Side-chain preferences of a nanobody modelled against a PIN domain

The target is a PIN domain-containing protein from Alicyclobacillaceae, and the sequence used may represent just one domain of it. The binder is a nanobody (VHH) of 126 residues, numbered sequentially along the chain rather than by an antibody convention. Nothing here is measured: all structures and all effects on binding are computational predictions.

Target sequence: MGLSNSFQGIRRIALDTNCFIYYIEGSPWSEQLGAIFSSIETGEISGVTSSITLLETLAQPIRQKKRHLADLYRQTVMQFPHLTLREVDTKIAYRSAELRADYPFLKSPDAIQLATGLIEEASAFLTNDVRIPDIEMQGLRIIRFEEL

Starting binder sequence: QVQLVESGGGPVEAGGSLRLSCAASGRTSSTHLMAWFRQAPGKEREFLSVLNLYTGRTSIADSVKGRFTMSRDPAKITVYLQMNGLKPEDTAVYYCAASRFALPLAIFSEEGVSDWGQGTQVTVSS

A model of the two together, with the target as the first chain:
Amino acid sequence: MGLSNSFQGIRRIALDTNCFIYYIEGSPWSEQLGAIFSSIETGEISGVTSSITLLETLAQPIRQKKRHLADLYRQTVMQFPHLTLREVDTKIAYRSAELRADYPFLKSPDAIQLATGLIEEASAFLTNDVRIPDIEMQGLRIIRFEEL
Amino acid sequence: QVQLVESGGGPVEAGGSLRLSCAASGRTSSTHLMAWFRQAPGKEREFLSVLNLYTGRTSIADSVKGRFTMSRDPAKITVYLQMNGLKPEDTAVYYCAASRFALPLAIFSEEGVSDWGQGTQVTVSS
């Protein structure tokens, strides 16, 4: 199974939180996400996500006292082959602030994920969130799940 | 709930081969991974192999690499474990497992298992 035409020429892809949730727990996009994550696992492409992915994936399982599920998310996000888990440092924070200034509707978690993609030099950002603005002029193509 | 039924176990002479089967039934539409484990008397359960039902990719434990191969029937939720060059040390109860989680194969473990089969005995005589 190969990647769709939407991913032609992409060597490094940034992933928001929902990519992991819908990959790990299943979704209507499981086949397409499976292909993307398999390509990262084999090294065909590389992936990047912010450490806030841990915050956002773990909050609900922890609240529900599902420690086993929380551990699965943590291990997957932290140990996924060819996936960079980027810390939110001052460089990311500053870039996130610039994005929020340019796109006032953009919330901080989304700005951090986008900034992570930009700083880590991803060429694409995969999301199903309609609130994510098109920022292609800044070198980061937004790919939405319906394009898969 | 996914129900898993193993078959194909039994006695075999050292150097011989066996093919185990595991058929999944029930609510299988959310099953992403299927796997094989084994447990020898007095030992902890050991991971052997895992297969992603959507991509067909497999991972196999180093201890059995080259001798054991995992595959699937593409028409149904059935996976196989082909075991060649069997040794007395392979004597164990072999378990089929399924996971509703799509986890990377390289770090898959018992923690990712959603459903277990009852197991089938493999006995390798010298």

The site is a largely helical surface. The binder's CDR3 covers a hydrophobic patch formed by target residues Y23, I24, L69, L72 and F80, with F101 of that loop resting on I24, E25, L69 and L72. Polar target residues, including E41, T42, H68 and Q75, border the patch, and CDR2 reaches this border. Each trial makes one mutation in the template, meaning the best design so far, and is judged against it.

Trial 1. The mutation Y54->H replaces a CDR2 tyrosine that only grazes M1 of the target. Carrying it, the binder is predicted to attach more firmly. The histidine lies lightly against target S30 and E31. A smaller ring able to donate or accept hydrogen bonds may suit this polar spot, although such faint contacts explain little. H54 enters the template.

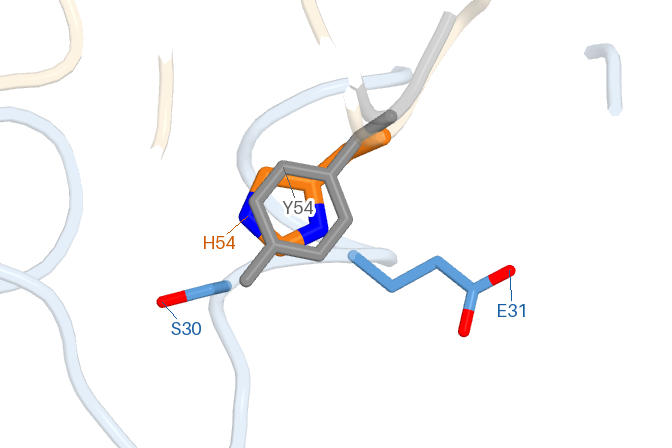
Y54->H beside target S30 and E31, with the old side chain in gray, the new one in orange and target residues in blue. Throughout, dashed lines are the polar contacts of just the one model drawn; the text counts only contacts that most of the models share.

Trial 2. H54->G removes the ring that brushes target S30 and E31. Relative to the template, this variant is predicted to bind worse. Glycine makes no lasting contact with the target, which suggests that even the light touch of histidine is useful, or that glycine loosens CDR2. H54 stays.

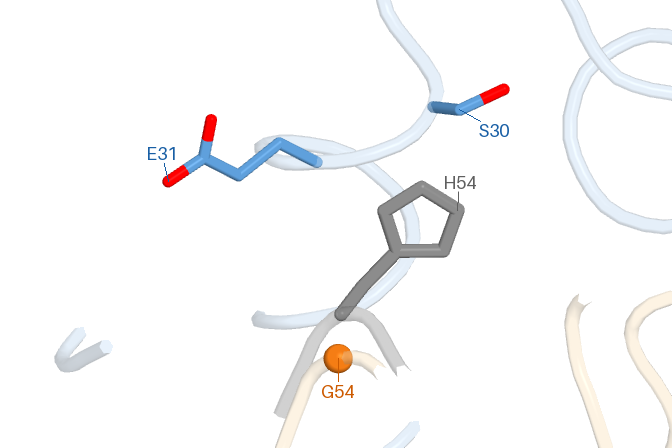
H54->G with target S30 and E31.

Trial 3. H54->R puts a long, positively charged side chain in place of the histidine near target S30 and E31. The variant loses a great deal of predicted affinity, and no reliable bound arrangement emerges. Arginine might seem a natural partner for E31, but the results at this position suggest a preference for a compact side chain that still reaches the surface. The template is unchanged.

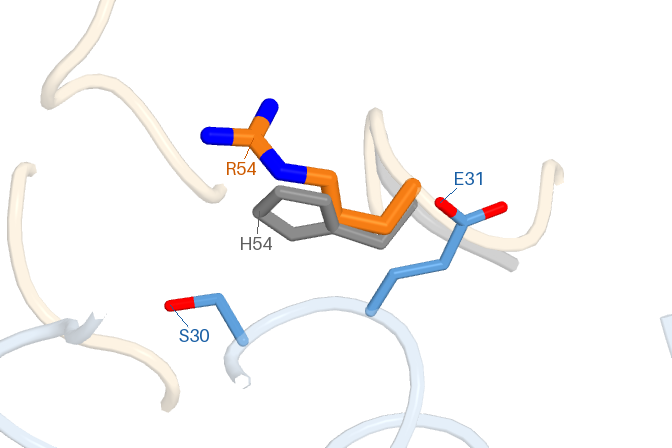
H54->R, laid onto the template's pose, with target S30 and E31.

Trial 4. The binder is changed by L103->M, at a CDR3 leucine that rests on target L72. What follows in the model is enhanced binding. Methionine keeps the L72 contact, and its backbone forms a hydrogen bond to target Y23. The neighbouring P104 gains contact with target E41 and P81, while binder I107 leaves target Q79. The unbranched, flexible side chain probably lets the loop settle more closely while remaining hydrophobic. M103 is carried forward.

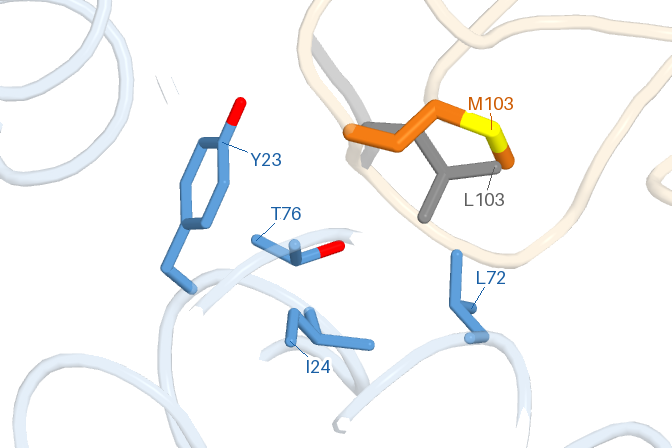
L103->M with target Y23, I24, L72 and T76.

Trial 5. R57->W alters the CDR2 arginine that forms a salt bridge with target E41 and leans on T42. The variant's computed affinity is far lower than the template's, and it cannot be placed on the target with confidence. Tryptophan has no charge to offer E41, and its rigid bulk may also fit poorly where a flexible chain lay. R57 is retained.

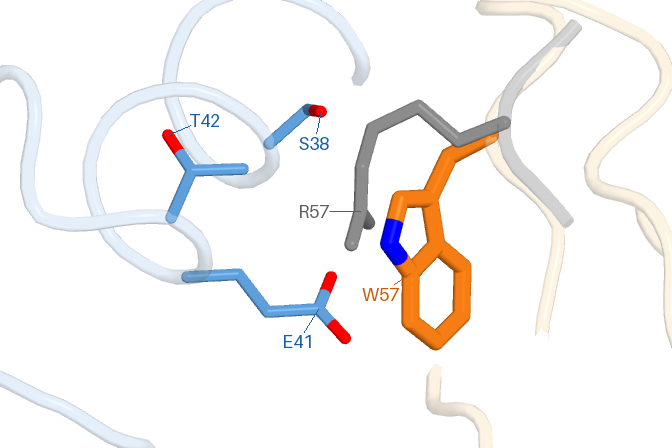
R57->W, laid onto the template's pose, with target S38, E41 and T42.

Trial 6. A102->M enlarges a CDR3 residue that sits against target Y23 and makes a backbone-to-backbone hydrogen bond with I24. The prediction is that this leaves affinity lower. Both interactions persist, so the contacts do not account for the loss. One possibility is that a backbone held so near the target leaves little room for a long side chain. The template keeps A102.

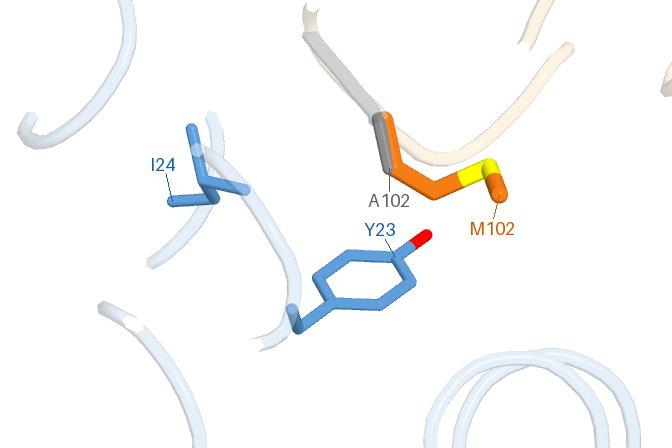
A102->M with target Y23 and I24.

Trial 7. L105->I exchanges a CDR3 leucine for its isomer, at a position whose contact with the target is a backbone hydrogen bond to E41. With isoleucine, the binder is expected to attach less firmly. The hydrogen bond survives and binder I107 regains target Q79, but binder E111 now lies near the like-charged D71 of the target. Branching next to the backbone may reshape the loop enough to create this unfavorable pairing. L105 remains.

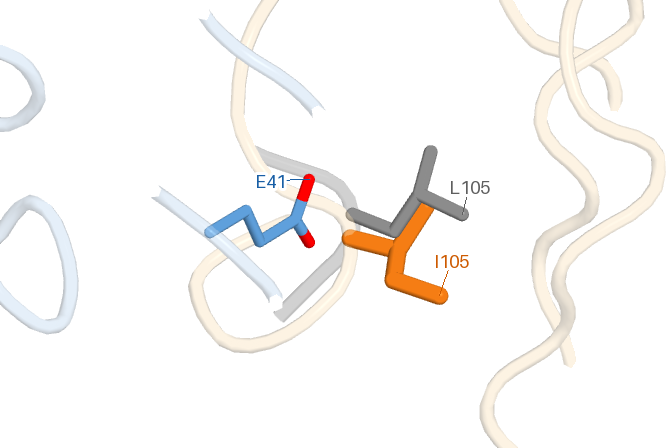
L105->I with target E41.

Trial 8. I107->N makes a polar residue of the CDR3 isoleucine that lies along target Q75 and T76. Compared with the template, the variant binds worse in the model. Asparagine holds no steady contact, and new CDR2 contacts, H54 with target S30 and T55 with target G34, do not make up the difference. Although Q75 and T76 are polar, their carbon atoms apparently offer a surface better matched by a nonpolar side chain. The mutation is discarded.

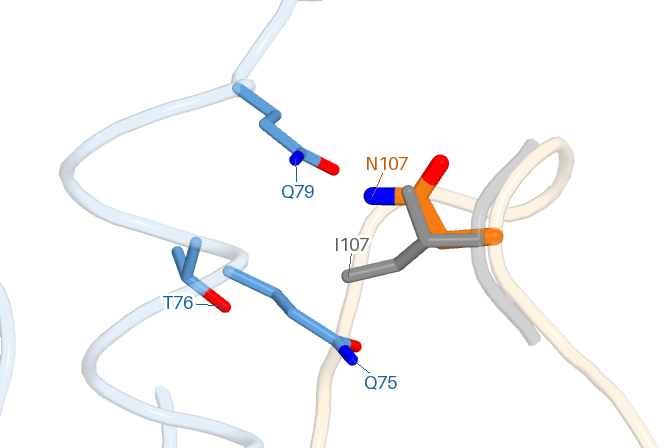
I107->N with target Q75, T76 and Q79.

Trial 9. P104->G removes the CDR3 proline nestled among target E41, T76, F80 and P81. Predicted affinity falls sharply. Glycine only skims Y23, E41 and F80. Elsewhere, binder T55 meets target G34 and the backbone of binder A106 bonds to E41, but binder E111 approaches the like charge of target D71. The likely cost is twofold, since proline both fills this recess and stiffens the loop. P104 is kept.

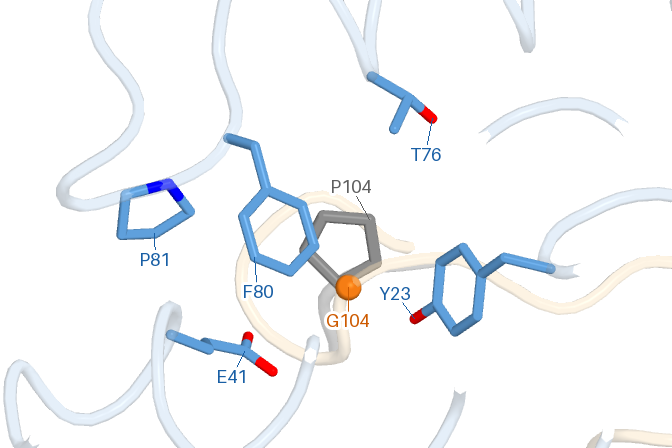
P104->G with target Y23, E41, T76, F80 and P81.

Trial 10. The binder is changed by L105->Q, which gives a polar side chain to the residue whose backbone bonds to target E41. The computed result is severely impaired binding. The binder shifts on the target, so that Q105 touches L72 and its backbone bonds to H68, while binder S109 and E111 meet target H68 and K66, respectively. R57 loses both its E41 salt bridge and T42, and A102 no longer rests on Y23. The leucine side chain may therefore support the loop shape on which these contacts depend. The template keeps its leucine.

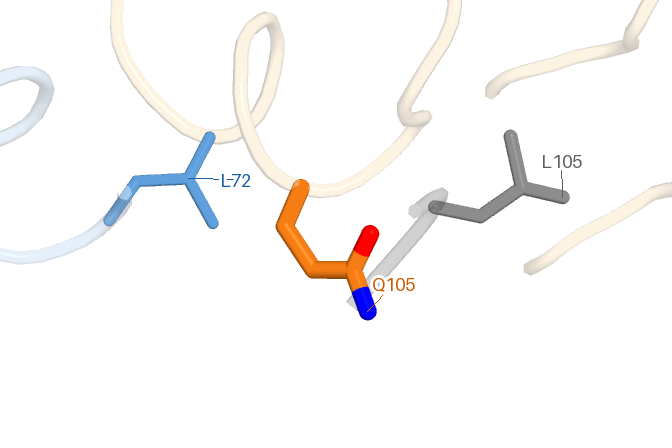
L105->Q, with the template laid onto the new pose and target L72 drawn.

Trial 11. R57->E reverses the charge of the residue that pairs with target E41 and touches T42. The variant's modelled affinity is lower than that of the template. The salt bridge gives way to a hydrogen bond with target S38. Binder H54 and T55 gain target S30 and G34, but P104 loses E41 and P81. Both replacements of R57 thus point to the value of a positive charge here, though glutamate, perhaps because it is flexible and finds another partner, is tolerated better than tryptophan. R57 stays.

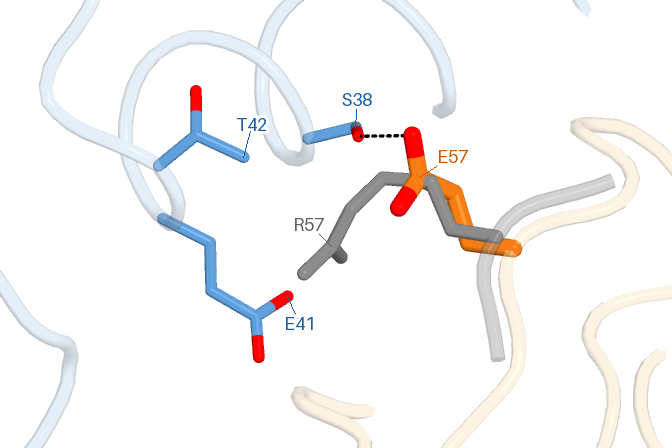
R57->E with target S38, E41 and T42.

Trial 12. P104->R places a long, charged side chain where proline meets target E41, T76, F80 and P81. It would seem from the model that this leaves affinity lower. Arginine still reaches E41, F80 and P81 but gives up T76, while binder R57 loses target T42 and L105 loses its backbone bond to E41. The penalty is smaller than with glycine, plausibly because arginine partly fills the space, though it lacks the shape and rigidity of proline. The template is unchanged.

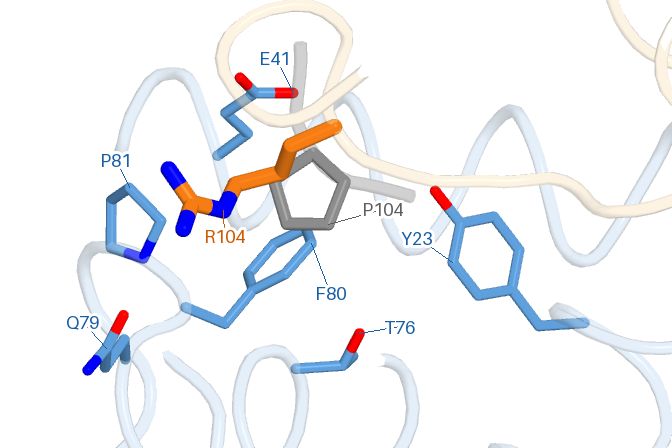
P104->R with target Y23, E41, T76, Q79, F80 and P81.

Trial 13. L105->G strips the side chain from the residue bonded through its backbone to target E41. Carrying it, the binder is predicted to attach far less firmly, and no dependable model of the complex results. Glycine could in principle make the same hydrogen bond, so the side chain probably matters within the binder itself. A hydrophobic support for CDR3 would fit all the variants here, with isoleucine an imperfect substitute and glutamine and glycine much poorer ones. L105 is retained.

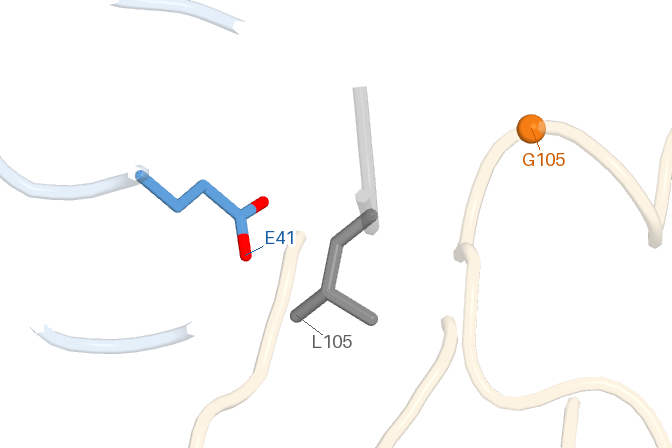
L105->G, laid onto the template's pose, with target E41.

Trial 14. I107->R introduces length and charge at the isoleucine lying against target Q75 and T76. Relative to the template, the variant is expected to bind far worse. Its placement is too uncertain for contacts to be read. Taken with the asparagine result, this suggests that the position needs a moderately sized hydrophobic residue, and that a large charged one is especially hard to accommodate. I107 remains.

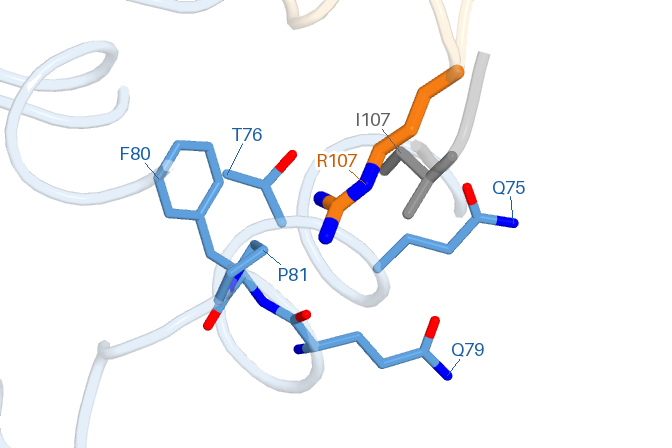
I107->R with target Q75, T76, Q79, F80 and P81.

Trial 15. N52->H changes a CDR2 asparagine that has no stable contact with the target. The variant gains predicted affinity. Histidine settles against target G34, and binder H54 now makes fuller contact with S30. Glycine leaves the helix surface exposed, and the larger, flat ring can probably span a gap that asparagine leaves open. H52 is adopted.

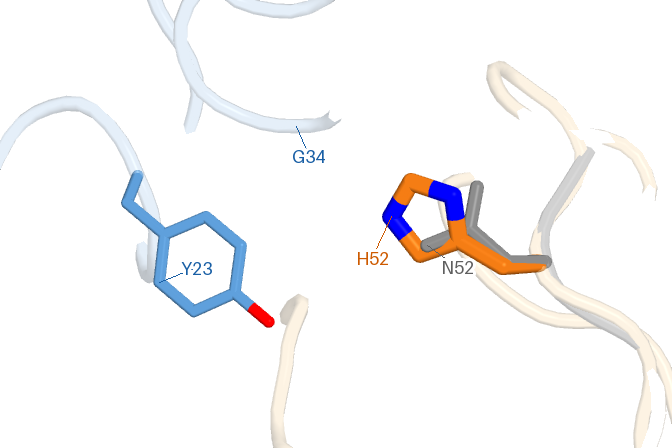
N52->H with target Y23 and G34.

The best design overall carries N52->H/Y54->H/L103->M and is predicted to bind far better than the starting binder, with a confidently modelled interface.

Final binder sequence: QVQLVESGGGPVEAGGSLRLSCAASGRTSSTHLMAWFRQAPGKEREFLSVLHLHTGRTSIADSVKGRFTMSRDPAKITVYLQMNGLKPEDTAVYYCAASRFAMPLAIFSEEGVSDWGQGTQVTVSS

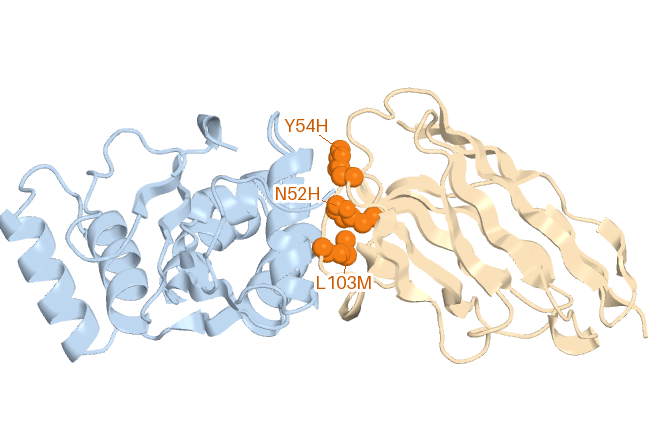
The final complex, with the target in pale blue, the binder in pale orange and the side chains that differ from the start as orange spheres.

The predictions favor a binder that covers the target's hydrophobic patch with a well-supported, nonpolar CDR3. They prefer a small alanine at 102 against target Y23, methionine at 103 on L72, proline at 104 against T76, F80 and P81, and isoleucine at 107 beside Q75. Leucine is preferred at 105, apparently to hold the loop in shape. Binder F101 on the patch and the backbone bond from E111 to target H68 also belong to the interface, although neither residue is varied. In CDR2, the predictions favor arginine at 57 to pair with target E41, and histidines at 52 and 54 to lie against G34, S30 and E31. They disfavor glycine at 54, 104 or 105, arginine at 54, 104 or 107, polar replacements at 105 or 107, extra length at 102, and loss of the positive charge at 57.